# Binding a strand and helix on a NUDIX protein

A proline, with its rigid ring and no backbone NH to donate, was the most distinctive residue of this site. It sat in a β-strand near a helix of the target, a NUDIX domain-containing protein from Arthrobacter sp. CAU 1506. All structures and changes in binding here were computed, not measured.

Target sequence: MGWLLRADAQISKEPTVLNSQILADTHSQEIPGSRTVVAVVLECRGRIALFRRSSDLTHDGSLWHCITGFVEHGSSPSCQALEEIYEEAGLGARDLVALRHGPVLVIDDEIGSPWLIYTFTAVTERRQLKINWEHDSYRWTMPQKYTRFVNRVPWLDQVLAATGLVGGRGDSEG

Starting minibinder, 64 residues: MKFRILYFLDPNLIEMMKKNPEKFLKEHFPDSFASLLGLFSDSSSLRFKVEPVDDETVKVEIEP

Modelled complex:
Amino acid sequence: MGWLLRADAQISKEPTVLNSQILADTHSQEIPGSRTVVAVVLECRGRIALFRRSSDLTHDGSLWHCITGFVEHGSSPSCQALEEIYEEAGLGARDLVALRHGPVLVIDDEIGSPWLIYTFTAVTERRQLKINWEHDSYRWTMPQKYTRFVNRVPWLDQVLAATGLVGGRGDSEG
Amino acid sequence: MKFRILYFLDPNLIEMMKKNPEKFLKEHFPDSFASLLGLFSDSSSLRFKVEPVDDETVKVEIEP
Repeated sequence: MGWLLRADAQISKEPTVLNSQILADTHSQEIPGSRTVVAVVLECRGRIALFRRSSDLTHDGSLWHCITGFVEHGSSPSCQALEEIYEEAGLGARDLVALRHGPVLVIDDEIGSPWLIYTFTAVTERRQLKINWEHDSYRWTMPQKYTRFVNRVPWLDQVLAATGLVGGRGDSEG
Repeated sequence: MKFRILYFLDPNLIEMMKKNPEKFLKEHFPDSFASLLGLFSDSSSLRFKVEPVDDETVKVEIEP
């Protein structure tokens, strides 16, 4: 049901969705007072990759998250997403079947400064990843079962929902 | 919980979103909208607040 809708949704989205994705990448200029990051959910054959942050990191060590990184000055969200995928998972652009934009999330930190999170889904056929020093392990999981990874970065759930990979029914699962 | 999203849209589409944000999101962003609704324990009475940021950018806030 939801999977047929994905194909139809791309068709029924028409220029609105495609135009929104183009505009998001073109308008990568800083929104005043915000910090801009990309968040990439890596998918392979129906599973998503979760990465455990190294215990040596000062923030969110040992918590599970997706691929993330700040959008550097002069970069675009799409370019930054590709760079982070290479650095954190060892996949170059040739290893990706697709890189799809999701919505941009606005999340305030405790002091009220907004984070802009450009969400993406990246699709690969390569299950074997090469993680970098920022992570100490990774796991592939069915999207519907991500909550089994209890120790998660606080906004990971919103990213997963925004990319459209969770929230559907997963009752074909064993 | 409240959920805030930026959309980058042509000005005419921003005006359509302002008139009826829930309908607009269901029609134009159905997969992501359905996923976002799954974050709320009761999605039957959500409130939508639409704030134009500039001519091609709009922020939508969704909360119970």

The binder's first strand began paired with the target's, Arg4 and Leu6 forming backbone hydrogen bonds to target Val106 and Val104. Its third helix lay against target Pro103 and Ala161. Each round mutated the incumbent, the best design so far.

## 1. L9N/F24R

L9N/F24R was predicted to weaken binding greatly. The binder's loop residue Leu9 had only grazed target Thr16, Ser20 and Leu23, and Phe24, in its second helix, had grazed Thr16. The variant had no reliable pose. Such light contacts explained little, though losing two hydrophobic side chains may have disturbed the binder's fold.

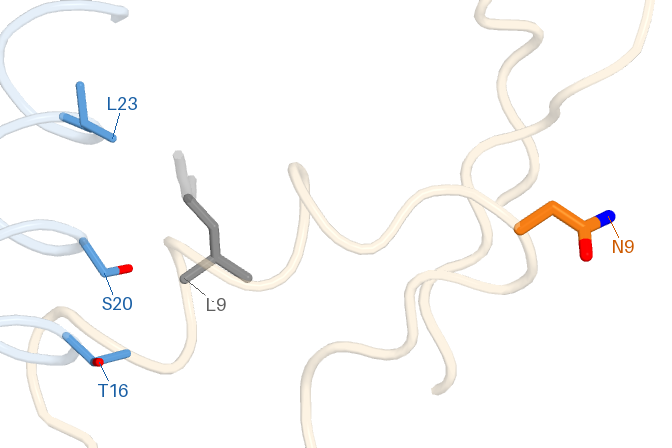
L9N overlaid on the earlier pose near target Thr16, Ser20 and Leu23, with the old side chain gray, the new one orange and target residues blue. Throughout, dashed lines are the polar contacts of just the one model drawn; the text goes by what most predictions agree on, which may be fewer bonds.

## 2. F8W

After F8W, the binder was predicted to hold the target more loosely than the incumbent did. Phe8, on the first strand, had packed against target Leu23, Ala24, His27, Val104 and Tyr118, with a backbone hydrogen bond to Ser20. The variant could not be placed confidently, suggesting that the larger indole fitted this enclosed spot poorly.

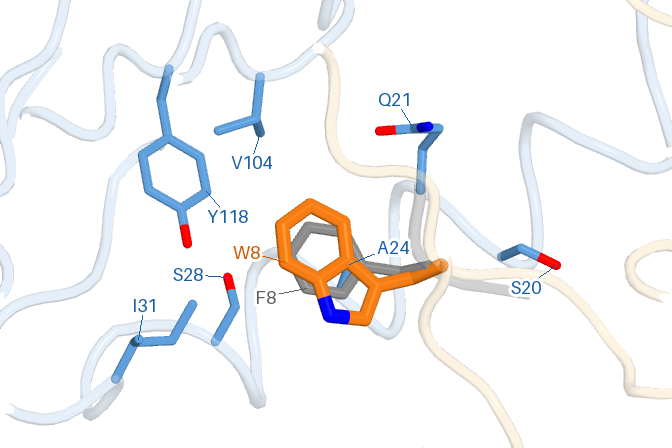
F8W with target Ser20, Ala24, Val104 and Tyr118.

## 3. P30D/D31W

Against the incumbent, P30D/D31W lost heavily on predicted affinity. Neither binder residue had touched the target steadily, so contacts did not explain the loss or the uncertain pose. Proline and aspartate both suit the beginning of a helix, here the third, and replacing them may have unsettled it.

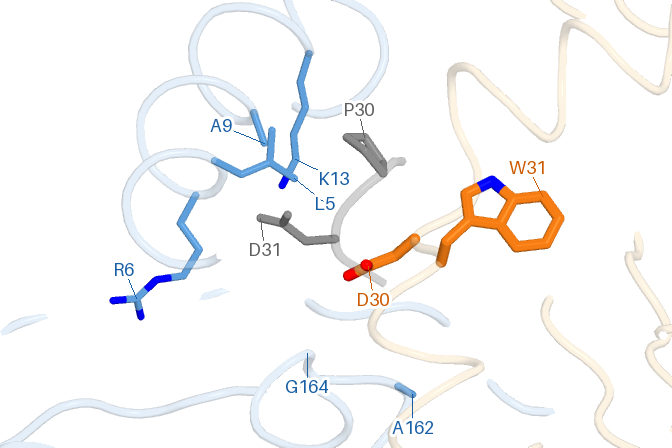
P30D/D31W overlaid on the earlier pose near target Arg6, Ala162 and Gly164.

## 4. R4Y/S35W

R4Y/S35W was computed to be unfavorable for binding. Besides pairing with and packing against target Val106, binder Arg4 had formed a salt bridge to Asp108. Ser35, in the third helix, had touched target Ala161 and hydrogen-bonded to the backbone of Val166. No dependable pose emerged; tryptophan may have been too bulky for serine's place.

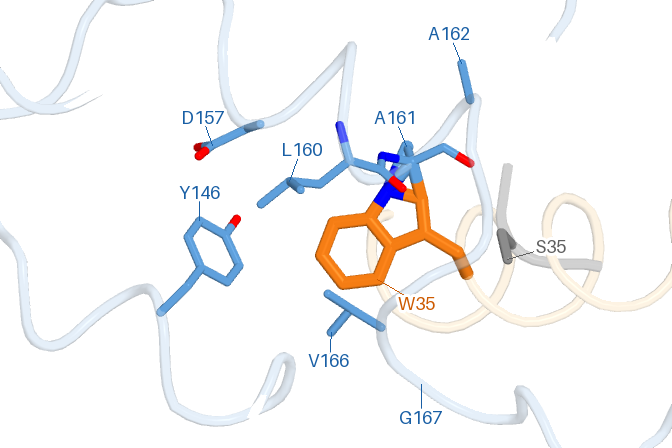
S35W with target Asp157, Ala161, Val166 and Gly167.

## 5. L9D/H28V

L9D/H28V was predicted to make the binder far less potent at binding. His28, in its second helix, had packed against and hydrogen-bonded to target Thr16, a side-chain bond valine cannot make. Leu9 had also turned polar again, and without a trustworthy pose neither mutation could be singled out.

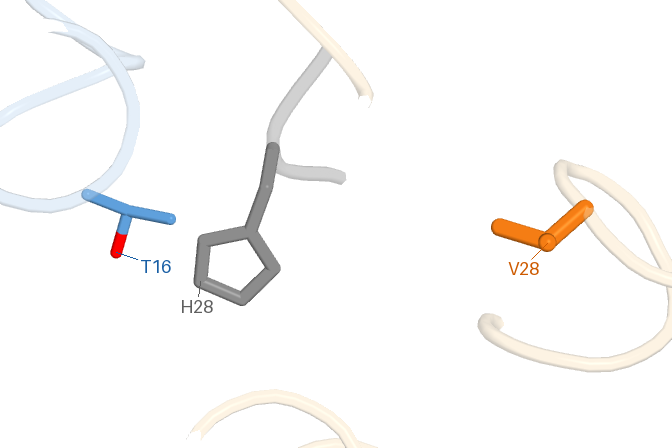
H28V overlaid on the earlier pose beside target Thr16.

## 6. L9H/S35Q

L9H/S35Q sharply weakened predicted binding, and the pose was again unresolved. Glutamine can hydrogen-bond, but may have been too long to replace binder Ser35 against the backbone of target Val166. Every polar replacement for binder Leu9 had fared badly, though always alongside another mutation.

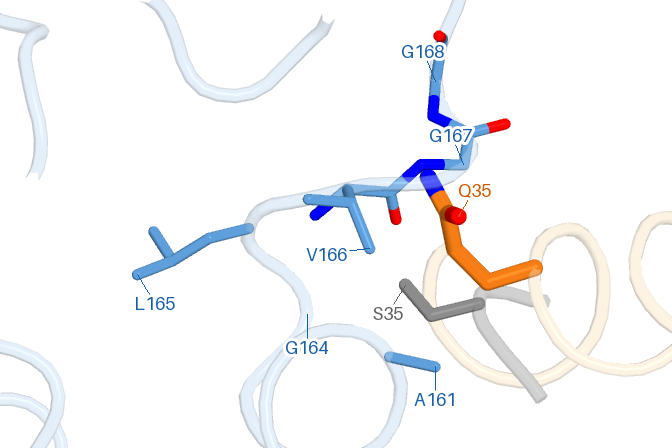
S35Q overlaid on the earlier pose near target Ala161, Val166 and Gly167.

## 7. F3M/T57V

After F3M/T57V, the binder was predicted to grip more tightly, and it became the incumbent. On the first strand, Phe3 had touched target Leu105 and Gln158, whereas Met3 kept only Gln158. Position 57, on the third strand, made no steady contact before or after.

Elsewhere, binder Ser32 gained a hydrogen bond to the backbone of target Ala162, and Leu36 reached Ala161. Binder His28 lost its bond to target Thr16, and Asp54 approached the like-charged target Glu30. Flexible methionine may have let the third helix settle, or valine may have steadied the binder's sheet.

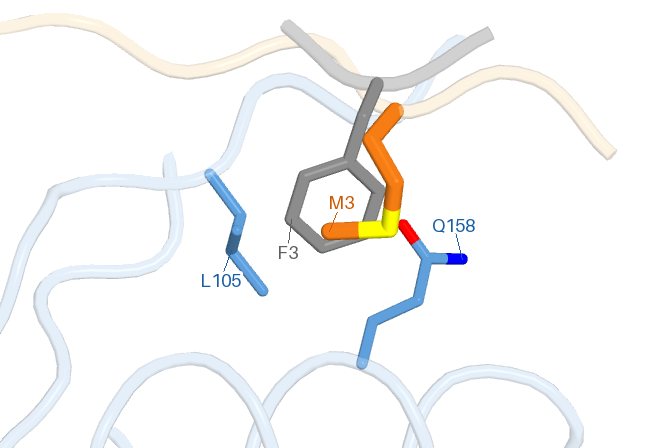
F3M with target Leu105 and Gln158.

## 8. M3A/E27L

Against the new incumbent, M3A/E27L lost badly on predicted affinity and had no convincing pose. Alanine was probably too short to reach target Gln158 as binder Met3 had. Binder Glu27, in the second helix, had made no steady contact, but its replacement could also have contributed.

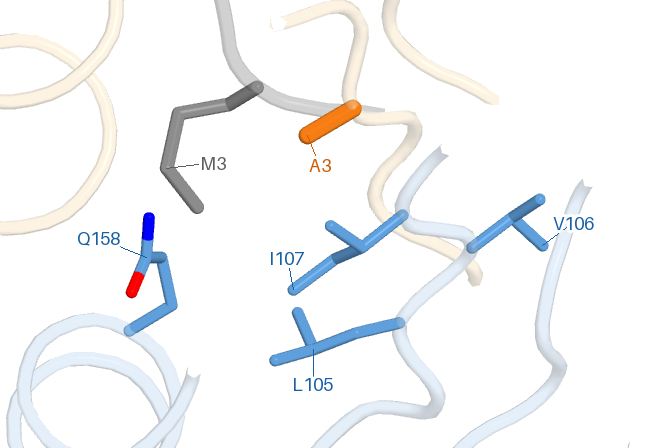
M3A with target Leu105 and Gln158.

## 9. M3F/D31N

M3F/D31N was computed to be strongly unfavorable. Binder Phe3 touched target Gln158 just as methionine had, and Asn31 packed against Gly164, which Asp31 had only brushed. Binder Ser32 even gained a bond to the backbone of target Ala161. These contacts did not account for the loss.

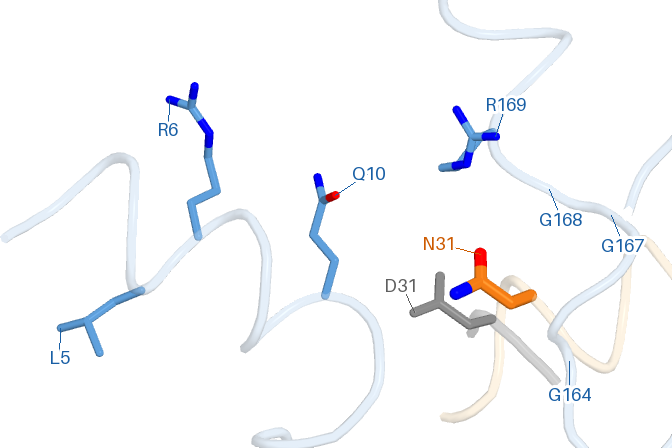
D31N with target Arg6, Gly164 and Arg169.

## 10. I5L

I5L was predicted to make the binder more potent at binding and was carried forward. On the first strand, Ile5 had packed against target Pro103; Leu5 covered both Pro103 and Leu105. Branching farther from the backbone probably let it span these hydrophobic neighbors. The pose shifted too, bringing binder Glu56 against target Leu23 and parting binder Asp54 from target Glu30.

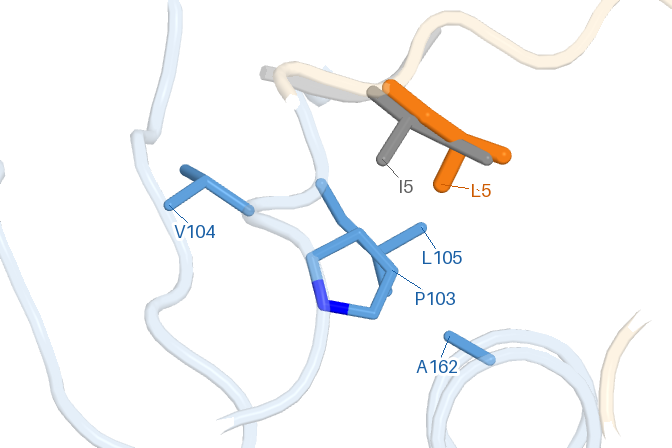
I5L with target Pro103, Leu105 and Ala162.

## 11. R4Q/L6I/L13E

R4Q/L6I/L13E improved predicted binding, and all three mutations were kept. Binder Gln4 still paired with and packed against target Val106, but lacked the salt bridge to Asp108. Ile6 kept the backbone bond to target Val104 while packing only against Val106. Position 13, in the first helix, had no steady contact either way, and binder Phe8 lost its bond to target Ser20.

The contacts did not explain the gain, although β-branched isoleucine may have favored the paired strand's shape.

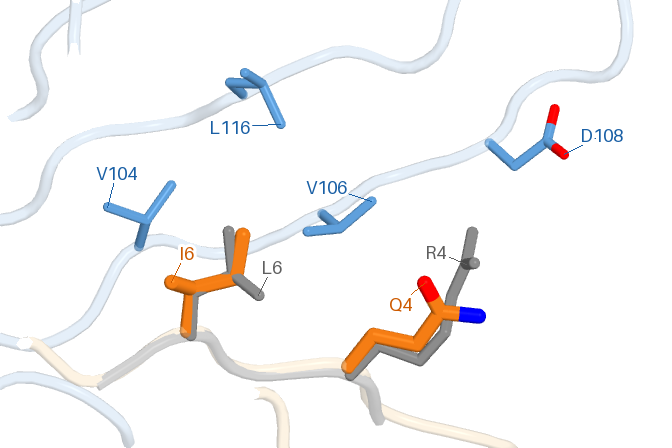
R4Q/L6I with target Val104, Val106 and Asp108.

## 12. Q4R/Y7F/D31N

After Q4R/Y7F/D31N, the predicted hold was far looser than the incumbent's. Binder Arg4 restored the salt bridge to target Asp108, while Phe7 and Asn31 kept their predecessors' contacts with Pro103 and Gly164, respectively. Binder Met1 reached target Gln158, and Leu36 left Ala161. D31N had now appeared in two large losses, suggesting without proving that aspartate's charge mattered.

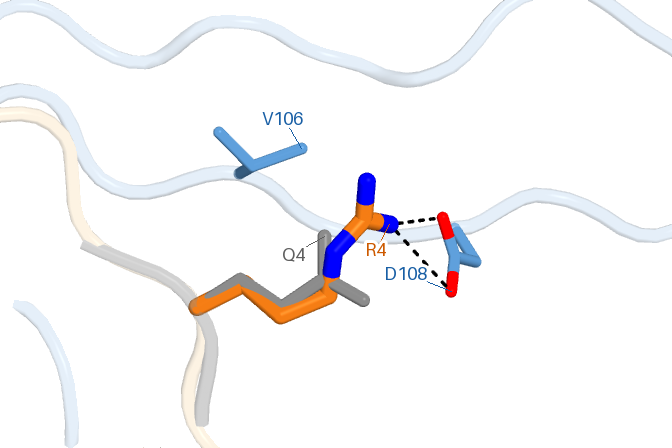
Q4R with target Val106 and Asp108.

## 13. Y7F/S32I

Against the incumbent, Y7F/S32I won on predicted affinity and replaced it. On the first strand, Phe7 packed against target Pro103 as tyrosine had. In the third helix, Ile32 exchanged serine's bonds to the backbone of target Ala161 and Ala162 for packing against Pro103. Binder Ser35 gained contact with target Gly164, while Gln4 stopped packing against Val106 and Leu36 against Ala161. A more hydrophobic cover for the proline ring plausibly outweighed these losses, though neither mutation was tested alone.

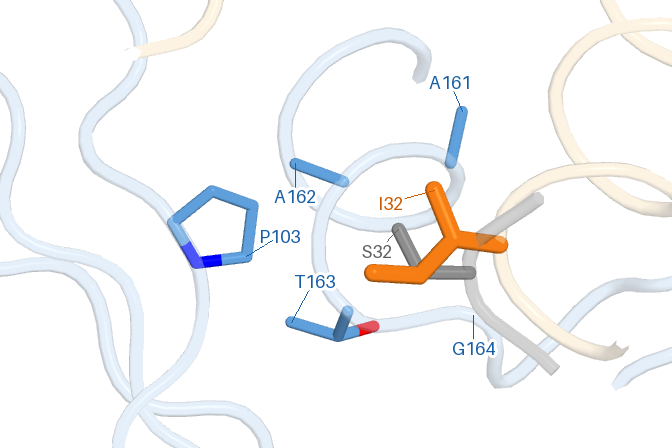
S32I with target Pro103, Ala161 and Ala162.

## 14. M3N/Q4Y/S35W

M3N/Q4Y/S35W was computed to be highly unfavorable, and the binder adopted a different pose. Met3 had by now packed against target Leu105, Gln158 and Ala162; Asn3 met Leu23 instead. Binder Tyr4 touched target Pro103 and paired with Val104 in place of Val106.

Binder Ser35 had nestled against target Ala161, Gly164 and Val166, bonding to the backbone of Val166 and Gly167. Trp35 lay against target Leu23, Ile31, Pro32 and Tyr118, bonding to the backbone of Glu30. The original niche probably could not hold it.

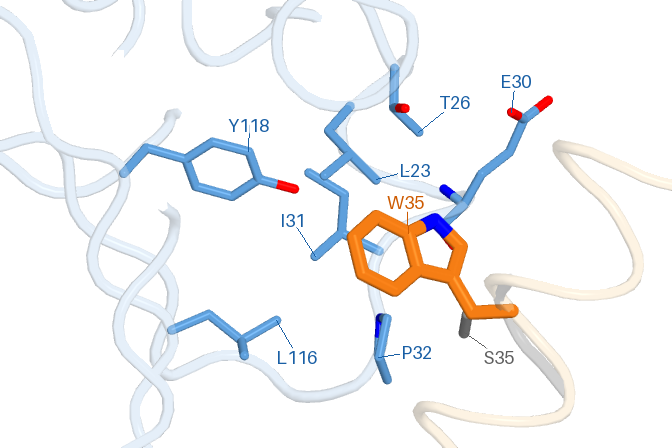
S35W, with the old binder overlaid on the new pose, near target Leu23, Glu30, Ile31 and Tyr118.

## 15. I32V/E56Q

I32V/E56Q left predicted binding potency about equal, so the incumbent stayed. The shorter binder Val32 lost target Pro103 and only skimmed Ala161 through Gly164. Gln56, in a binder loop, touched target Leu23, where Glu56 no longer made steady contact, and binder Ala34 reached Gly167. These changes may have offset one another.

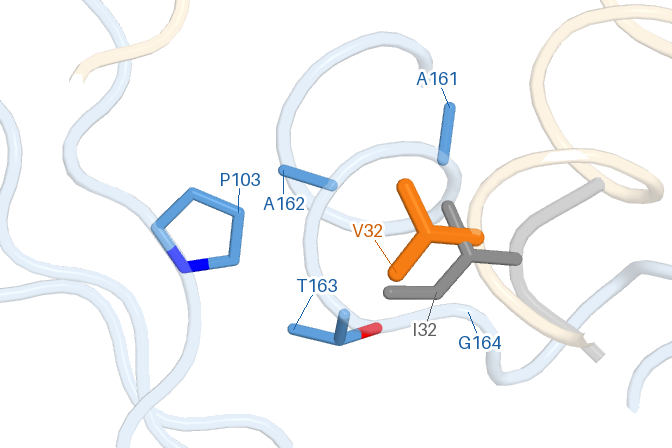
I32V with target Pro103 and Ala161 through Gly164.

## 16. M3F/D31T/E56L

M3F/D31T/E56L weakened predicted binding. Binder Phe3 retained methionine's contacts with target Leu105, Gln158 and Ala162, and Thr31 retained Gly164. Leu56 gained target Leu23, but binder Leu39 lost Asp157. The cause was unclear, although the result fitted a preference for Met3, Asp31 or both.

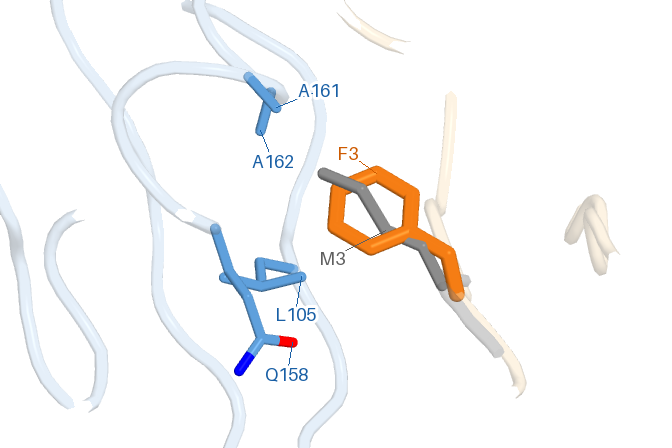
M3F with target Leu105, Gln158 and Ala162.

## 17. L5Y/I32Y

After L5Y/I32Y, the binder was predicted to hold on far more loosely, with no credible pose. Binder Leu5 and Ile32 had both packed against target Pro103, and Leu5 against Leu105 too. Two large rings probably crowded that shared space.

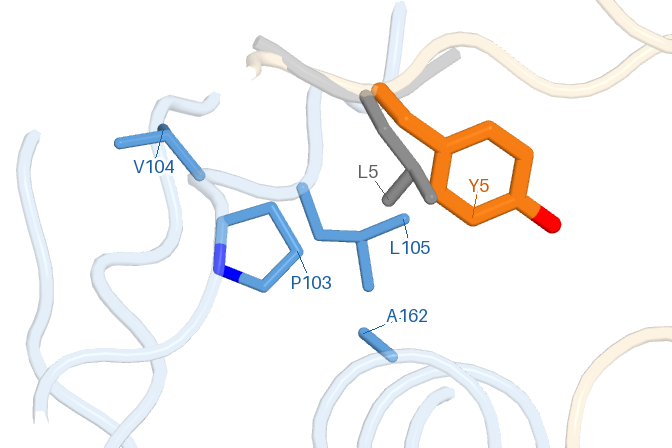
L5Y overlaid on the earlier pose near target Pro103, Leu105 and Ala162.

## The resulting design

The best design came from round 13 and carried F3M/R4Q/I5L/L6I/Y7F/L13E/S32I/T57V. Its interface was modelled confidently, and its predicted binding far surpassed the starting design's.

Final sequence: MKMQLIFFLDPNEIEMMKKNPEKFLKEHFPDIFASLLGLFSDSSSLRFKVEPVDDEVVKVEIEP

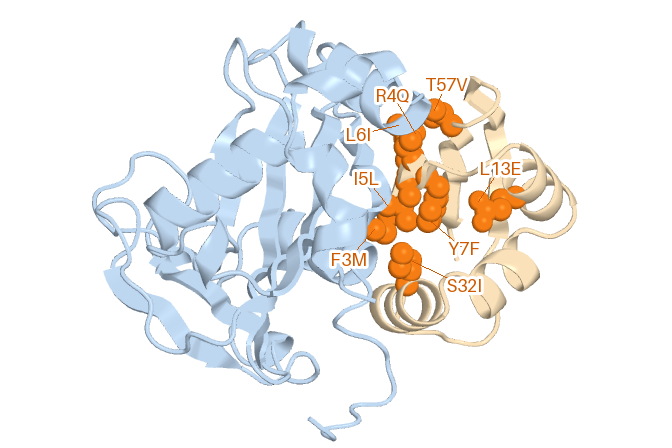
The final complex, with the target pale blue, the binder pale orange and side chains that differ from the start shown as orange spheres.

## What the predictions favored

The predictions favored a binder strand paired through positions 4 and 6 with target Val106 and Val104, with no need for a salt bridge to Asp108. Hydrophobic side chains carried the packing: binder Leu5, Phe7 and Ile32 around target Pro103, Ile6 against Val106, Phe8 against Ala24 and Val104, and flexible Met3 across Leu105, Gln158 and Ala162.

In the binder's third helix, they favored small, polar Ser35 bonding to the backbone of target Val166 and Gly167, with Asp31 beside Gly164 and Leu39 against Asp157 and Ala161.

They disfavored tryptophan at binder position 8. Less certainly, because these mutations came in combinations, they also argued against tyrosines at 5 and 32, larger residues at 35, short ones at 3, polar ones at 9, and replacing Asp31.